Tuning a minibinder against an archaeal PIN domain protein

Target, a PIN domain-containing protein from Candidatus Woesearchaeota archaeon: MVVFLDTYAIVEIDTNNQRYRKYVLDSIDVATTIFNLSEVYFVYLKKFGEKEADEIYEIVKVMVVPTDDDIIKEAMKFKLTHQKKRLSMADCIGYITALKLKAKFVTGDYASKELENVEFVR

Starting binder, a minibinder of 74 residues: NSEEEDAEDELRYRKNFFKFRYRLGNIEDEEDIEEFVRFIKRQKAPKFVPKLISYIRENLDDEEVFEELVELLQ

Modelled complex:
């Protein structure tokens, strides 16, 4: 089973939020995008410093799946259609990527909560 | 062949390191310690156990838990 982790979920898991325990089971494969990786790096730079940010970067990098042109274009159309939700570029690209993988989009961000295919955990 | 097995073991190790960090950070009792050890052994990558122990030493403050982990991983 594959799940997609957004920036919120990755940070919560790596900061020991036990509500995410199911996503670290052996039977679960985790995926994210390079845009979520970029956001995680920034979050860690700000909260913990460069050493910790470099460390999480290498750990999360192996979970990154490719973002092709069709995903980018579809995600930006999705962002325009749902403009009032104020989803970031990374959220929209991640959401469309999750749909292509037939994976649930795992987040604790309320902006995404009402979308189909979302597992909301907070 | 031994070289292909080593490469597959390293890939499994790297792909599971995110989960490894979570489990290490959420050890609270003996059952958690035992499950963490079982998780590591299920990766079937014994050549990377010394590297895991070094990481655990640097990232776990509880000496008693560390010593038990080392004992069980041997």
């Amino acid at each position: 089973m594959v799940v997609f982790l957004d920036t919120y979920a990755i940070v919560e898991i790596d900061t020991n939020n036990q509500r995410y325990r199911k996503y670290v089971l052996d039977s679960i494969d985790v995926a994210t995008t390079i845009f979520n990786l970029s956001e995680v790096y920034f979050v860690y730079l700000k909260k913990f410093g460069e050493k910790e940010a470099d460390e999480i970067y290498e750990i999360v990098k192996v979970m990154v799946v490719p973002t092709d042109d069709d995903i980018i274009k579809e995600a930006m159309k999705f962002k325009l259609t749902h403009q009032k939700k104020r989803l970031s570029m990374a959220d929209c690209i991640g959401y469309i990527t999750a749909l292509k993988l037939k994976a649930k989009f795992v987040t604790g961000d309320y902006a995404s909560k009402e979308l189909e295919n979302v597992e909301f955990v907070r | 062949n031994s070289e292909e097995e080593d490469a597959e073991d390293e890939l499994r190790y790297r792909k599971n390191f995110f989960k490894f960090r979570y489990r290490l950070g959420n050890i609270e009792d003996e059952e958690d310690i035992e499950e963490f050890v079982r998780f590591i052994k299920r990766q079937k990558a014994p050549k990377f156990v010394p590297k895991l122990i070094s990481y655990i030493r640097e990232n776990l403050d509880d000496e008693e838990v560390f010593e038990e982990l080392v004992e069980l991983l041997q």

The site on the target is mostly helical. It offers a hydrophobic patch that includes I13, V24, I59, V62 and M63, the acidic residues D14, E55 and D26, and a polar stretch from N16 to Q18. The starting binder meets it mainly with helix 1, helped by the following loop and helix 2. All structures and binding outcomes here are computed predictions, and none has been measured in an experiment.

Each trial mutates the baseline, meaning the best design so far, and is compared with it. Mutations are always in the binder.

Trial 1. Is E35→I expected to raise affinity for the target, lower it, or leave it alone?

Prediction: It lowers affinity. Neither the glutamate nor the isoleucine at this helix 2 position holds a steady contact with the target. Elsewhere, binder N26 and Q43 gain hydrogen bonds to target Q18 and D26 respectively, while binder F18 loses touch with target V60. These mixed shifts do not clearly explain the result. The starting design remains the baseline.

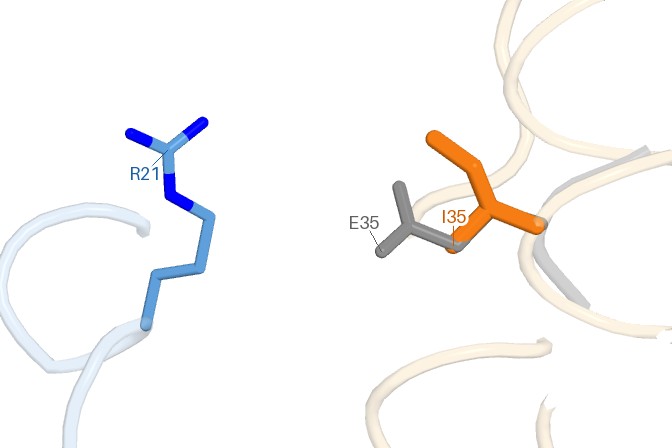
E35→I near target R21, with the old side chain in gray, the new one in orange and target residues in blue. In every panel, a dashed line is a polar contact in that particular model; the discussion ignores those that don't recur across predictions.

Trial 2. Might the N26→T variant be expected to bind more poorly?

Prediction: No, it should bind better. The asparagine, in helix 1, rests against target N16 and hydrogen-bonds to it. Threonine gives up that bond but touches both N16 and Q18 of the target. Its short, branched side chain may fit this polar stretch more snugly. N26→T joins the baseline.

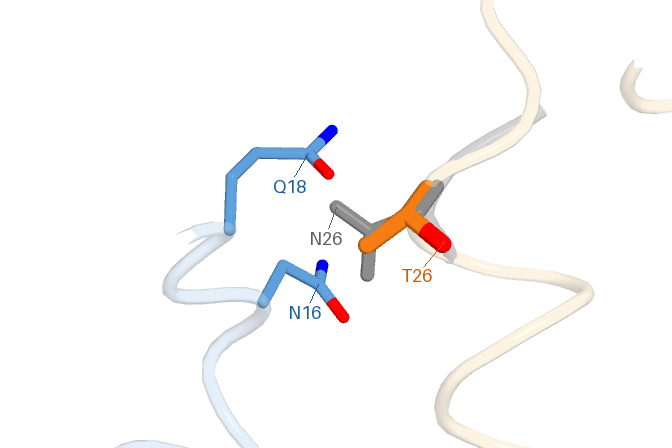
N26→T beside target N16 and Q18.

Trial 3. Could you say whether Y22→F is a favourable change for binding?

Prediction: It is about neutral. Binder Y22, in helix 1, lies among target I13, N16, N17, R21 and V24 and hydrogen-bonds to the backbone of N17 and R21. Phenylalanine lacks the hydroxyl and loses those bonds, but keeps most of the packing, exchanging target N17 for Q18. Target R21 also gains a hydrogen bond from binder T26 and comes close to the like charge of binder R23. The ring seems to matter more than its hydroxyl. The baseline keeps Y22.

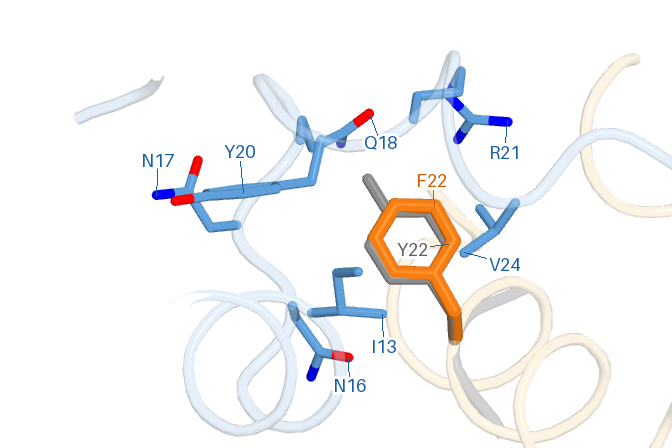
Y22→F among target I13, N16, N17, Q18, R21 and V24.

Trial 4. How would you characterise the effect of D32→Y on binding?

Prediction: Neutral, with binding little altered. In the baseline this helix 2 aspartate only grazes target R21, whereas tyrosine lies against it. Binder T26 gains a hydrogen bond to the same arginine, but binder R23 brings a positive charge near it, and binder E28 loses its hydrogen bond to target Q18. The gains and losses may cancel, and the mutation is not kept.

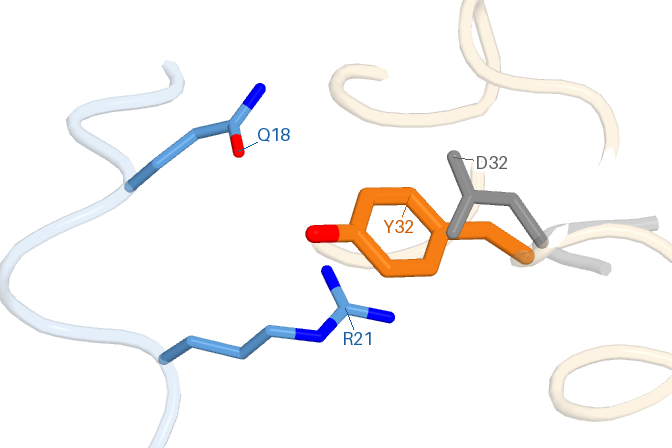
D32→Y with target Q18 and R21.

Trial 5. Would you class R14→H with G25→S as affinity-enhancing, affinity-reducing or neutral?

Prediction: Strongly affinity-reducing. In helix 1 of the baseline, R14 leans on target V62 and the backbone of G25 hydrogen-bonds to target N16. The variant cannot be placed reliably on the target, so its contacts are unknown. Serine might crowd a spot where glycine allows a close approach, but the histidine could also be responsible. Both mutations are dropped.

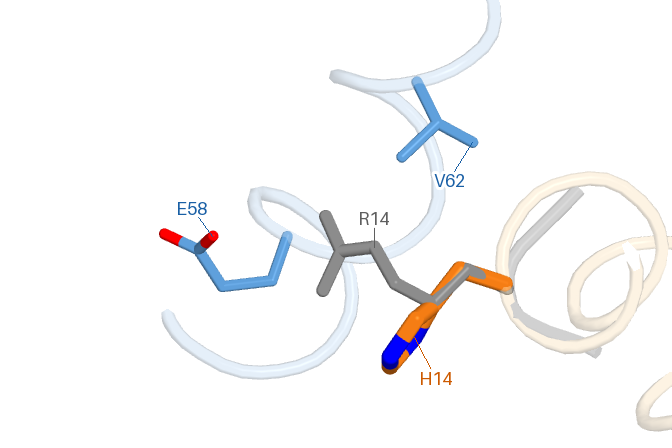
R14→H near target E58 and V62.

Trial 6. Should poorer binding be expected from T26→R?

Prediction: Yes, poorer binding is expected. Arginine keeps the threonine's contacts with target N16 and Q18 and adds a hydrogen bond to the N16 backbone. However, binder Y22 loses its packing against target N17 and its bond to the backbone of target R21, and binder E28 loses its bond to target Q18. The long side chain appears to unsettle its neighbours, so T26 stays.

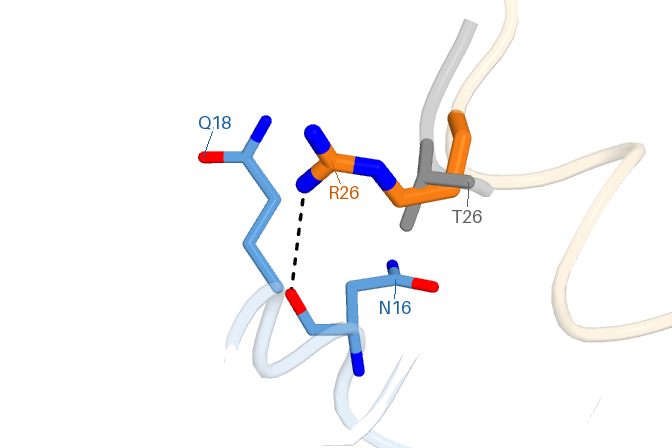
T26→R beside target N16 and Q18.

Trial 7. Is the combination of K15→R, F18→L, Y22→L and T26→I favourable for binding?

Prediction: No, it is highly unfavourable. All four positions lie in helix 1. In the baseline, K15 brushes target V62, and F18 nestles among target L5, I10, I13, I59, V60 and M63, while binder Y22 and T26 cover the polar stretch. No dependable bound structure emerges for the variant. Removing two aromatic rings at once may cost too much packing, though no single mutation can be blamed. The baseline stands.

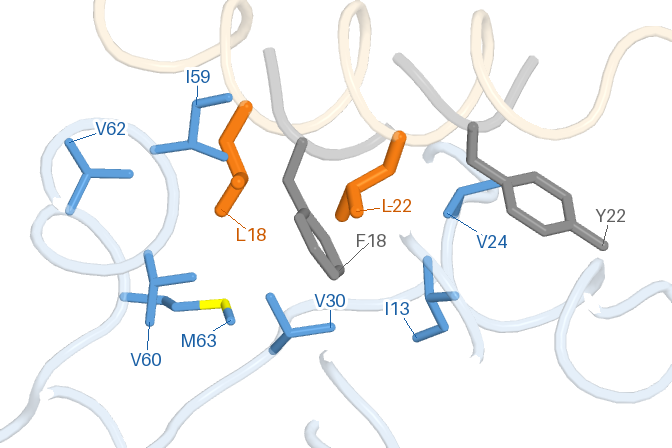
F18→L and Y22→L with target I13, V24, I59, V60, V62 and M63.

Trial 8. What effect does R21→N have on binding?

Prediction: A very unfavourable one, as binding suffers greatly. Binder R21, in helix 1, forms salt bridges with target D14 and E55 and lies against target I59. The asparagine variant has no well-defined position on the target. A short, uncharged side chain presumably cannot span the two acids, and this single change suggests that the arginine is an anchor. It is retained.

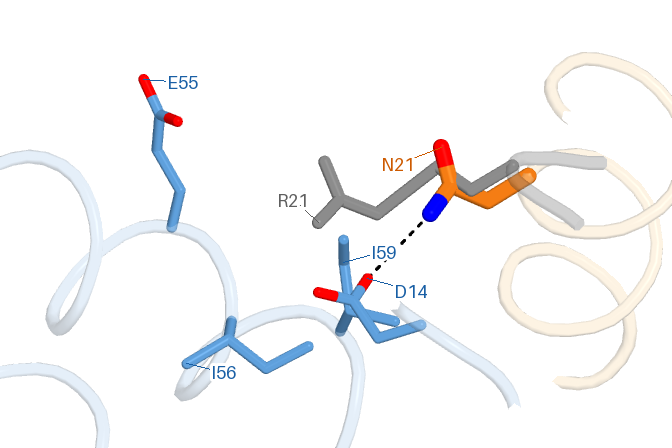
R21→N with target D14, E55, I56 and I59.

Trial 9. Do R14→E and E28→L together enhance affinity, reduce it, or make no difference?

Prediction: They reduce affinity. Glutamate at position 14 only skims target V62, where arginine packs against it. Leucine at loop position 28 loses the hydrogen bond to target Q18 and finds no lasting replacement, and binder T26 also slips away from Q18. Contact thins at both ends of the site, and either loss could matter. Neither mutation is kept.

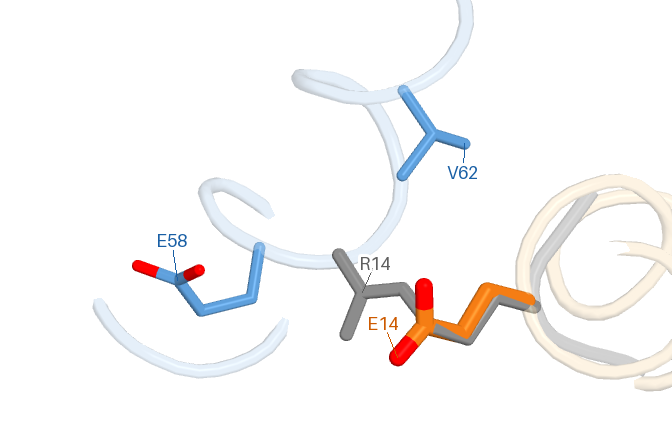
R14→E near target E58 and V62.

Trial 10. Might a variant carrying F18→Y, R21→E, Y22→L and R42→W bind more poorly?

Prediction: Yes, far poorer binding is expected. The mutations alter three central helix 1 contacts and remove the salt bridge from binder R42, in helix 2, to target D26. The modelled complex is too uncertain to show new contacts. Glutamate at position 21 would face the acidic target D14 and E55, so repulsion is plausible, but its share cannot be separated from the rest. The baseline is unchanged.

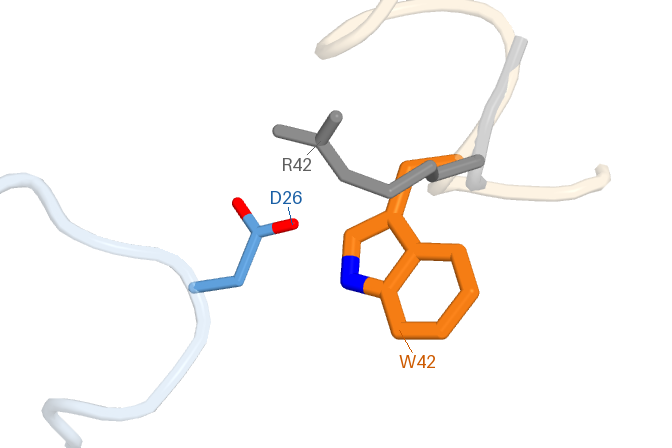
R42→W near target D26, with the variant laid onto the baseline's pose.

Trial 11. Would you call R14→M, K19→E, E28→D and Y55→F a favourable set of changes?

Prediction: No, it is very unfavourable for binding. Binder K19, in helix 1, rests on target V24 and hydrogen-bonds to the backbone of target L25 and I28. Binder R14 and E28 contact target V62 and Q18 respectively, while binder Y55, in helix 3, just reaches target E55. The variant finds no convincing placement. Glutamate cannot donate hydrogen bonds as lysine does, which is one possible cause among four simultaneous changes. None is adopted.

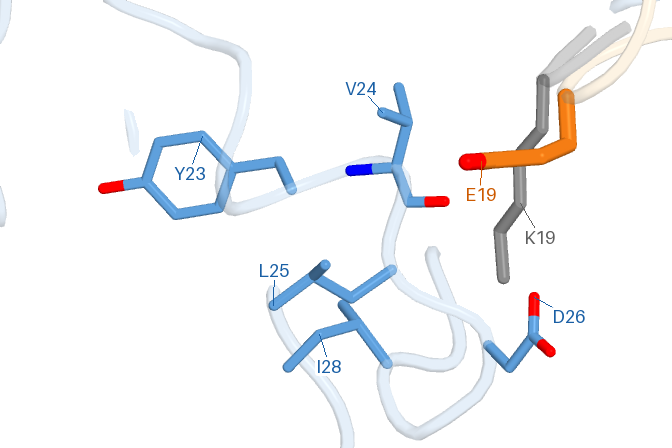
K19→E near target Y23, V24, L25, D26 and I28, with the variant overlaid on the baseline's pose.

Trial 12. How does Y22→F combined with G25→L affect binding?

Prediction: Unfavourably, and by a large margin. The baseline's Y22 and G25 both engage target N16, but the variant's contacts cannot be read with confidence. Because Y22→F alone is about neutral in trial 3, suspicion falls on G25→L or on the pairing. Leucine probably lacks room where the glycine backbone comes close enough to hydrogen-bond to the target, a reading that also fits trial 5. The pair is discarded.

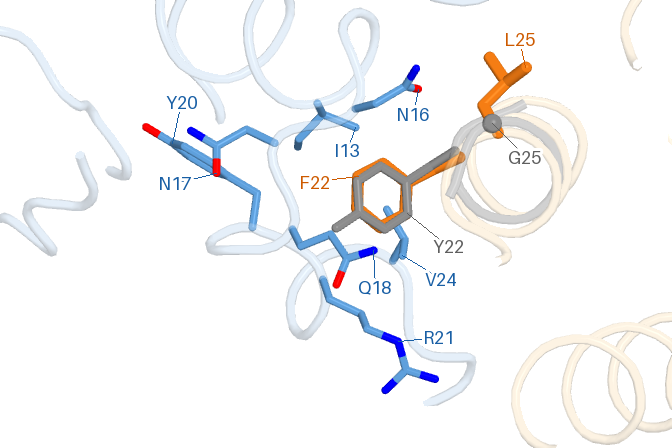
Y22→F and G25→L among target I13, N16, N17, Q18, R21 and V24.

Trial 13. Is K15→F affinity-enhancing, affinity-reducing or neutral?

Prediction: Sharply affinity-reducing. The lysine makes only glancing contact with target V62, yet the phenylalanine variant has no trustworthy bound arrangement. So light a contact does not explain so large an effect. The baseline keeps K15.

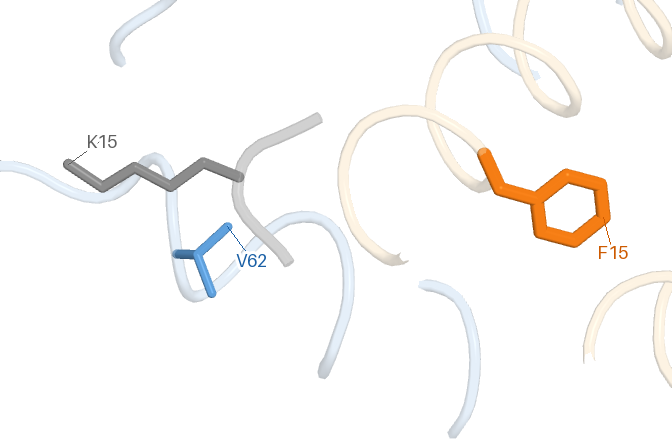
K15→F near target V62, with the variant superimposed on the baseline's pose.

Trial 14. Is the F17→Y variant likely to bind less well?

Prediction: Yes, it should bind less well. Both rings at this helix 1 position sit against target I59, so the contacts leave the difference unexplained. One possibility is that the added hydroxyl is partly shielded from water without gaining a partner. The mutation is set aside.

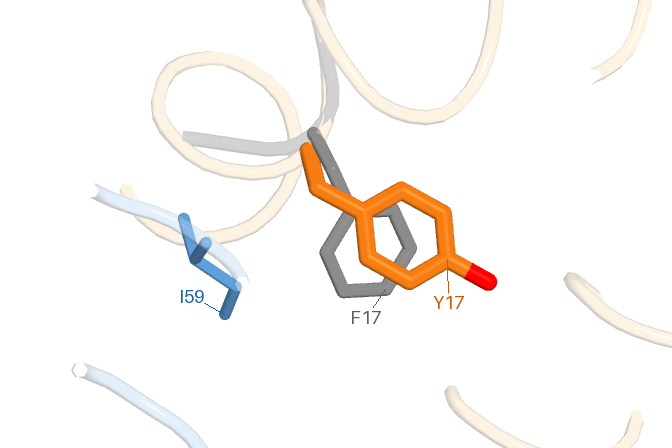
F17→Y beside target I59.

Trial 15. Could you say whether R21→K favours binding?

Prediction: No, it is unfavourable. Lysine preserves the salt bridge to target D14 and the contact with target I59, but loses the bridge to target E55. The target's own R21 meanwhile gains a hydrogen bond from binder T26 and a close like charge in binder R23. The setback is smaller than with asparagine, suggesting that positive charge does part of the job and arginine's broad guanidinium group serves both acids. Binder R21 stays.

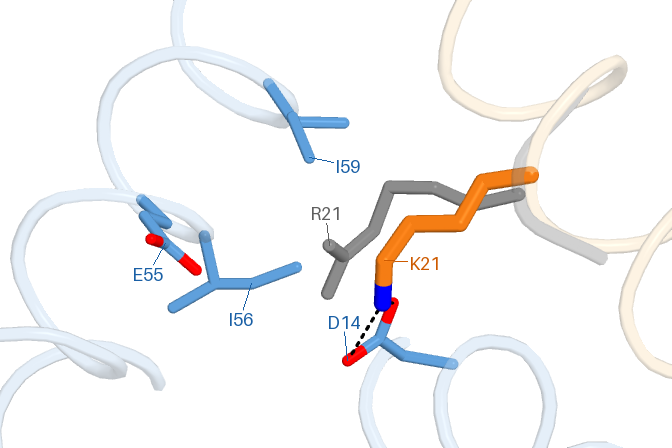
R21→K with target D14, E55, I56 and I59.

Trial 16. How would you describe the effect of F18→L with R23→Y?

Prediction: Favourable, as binding improves. Leucine keeps contact with target I13, I59 and M63 and adds D14, while giving up L5, I10 and V60. At position 23, also in helix 1, tyrosine packs against target V24 in place of the arginine's hydrogen bond to that residue's backbone. Binder T26 and Q43 gain hydrogen bonds to target R21 and D26 respectively, and binder E28 loses its bond to target Q18. An uncharged ring may suit the surface near target V24 and R21, but neither mutation is tested alone. Both enter the baseline.

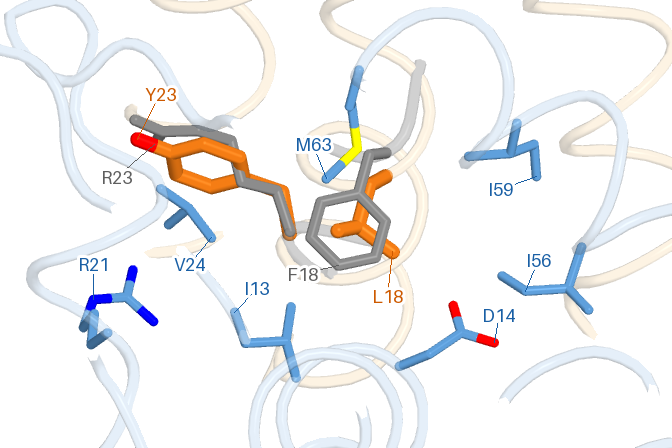
F18→L and R23→Y with target I13, D14, R21, V24, I59 and M63.

Trial 17. Do F17→K, Y22→F, K44→V and Y55→F together enhance affinity, reduce it, or leave it as it is?

Prediction: They enhance affinity. Lysine at position 17 still lies against target I59, presumably through its hydrocarbon stem. Binder F22 keeps all the tyrosine's packing partners without its two hydrogen bonds to the target backbone. Loop position 44 has no stable target contact before or after, and position 55 goes from none to a faint touch on target I59. Binder Q43 trades its hydrogen bond to target D26 for packing. These contacts do not reveal the source of the gain, and all four mutations are carried forward.

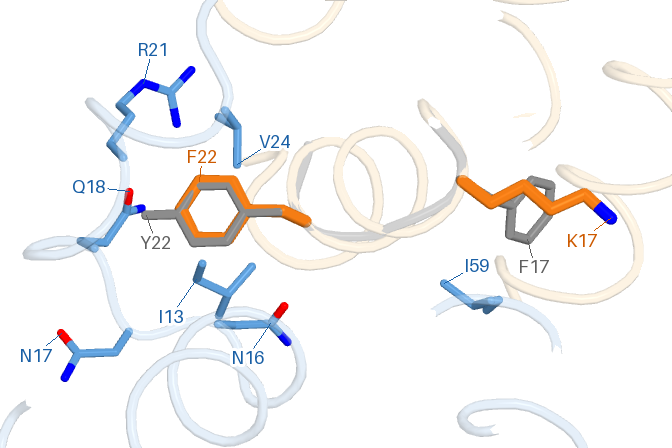
Y22→F and F17→K with target I13, N16, N17, R21, V24 and I59.

The best design overall is that of trial 17, which is predicted to bind far better than the start and has a confidently modelled interface. It carries F17→K, F18→L, Y22→F, R23→Y, N26→T, K44→V and Y55→F.

Final binder: NSEEEDAEDELRYRKNKLKFRFYLGTIEDEEDIEEFVRFIKRQVAPKFVPKLISFIRENLDDEEVFEELVELLQ

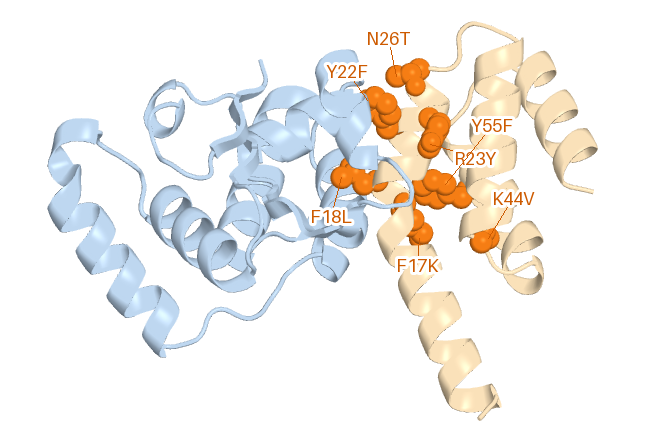
The whole final complex, with the target in pale blue, the binder in pale orange and the side chains that differ from the start as orange spheres.

For this target, the predictions favour an interface carried by binder helix 1, with arginine at position 21 bridging target D14 and E55. They favour a hydrophobic side chain at 18 against target I13, I59 and M63, an aromatic ring at 22 with or without a hydroxyl, and glycine at 25 and threonine at 26 beside target N16. The best design also places binder K19 and Y23 on target V24, binder R14 and K15 on target V62, and binder K17 on target I59. Helix 2 adds salt bridges from binder E35 to target R21 and from binder R42 to target D26.

The predictions disfavour replacing the binder's arginine at 21, even with lysine, and placing phenylalanine at 15, tyrosine at 17, arginine at 26 or isoleucine at 35. Side chains at 25, leucine at 22 and acidic residues at 14, 19 or 21 also look risky, although that evidence comes only from combined mutations.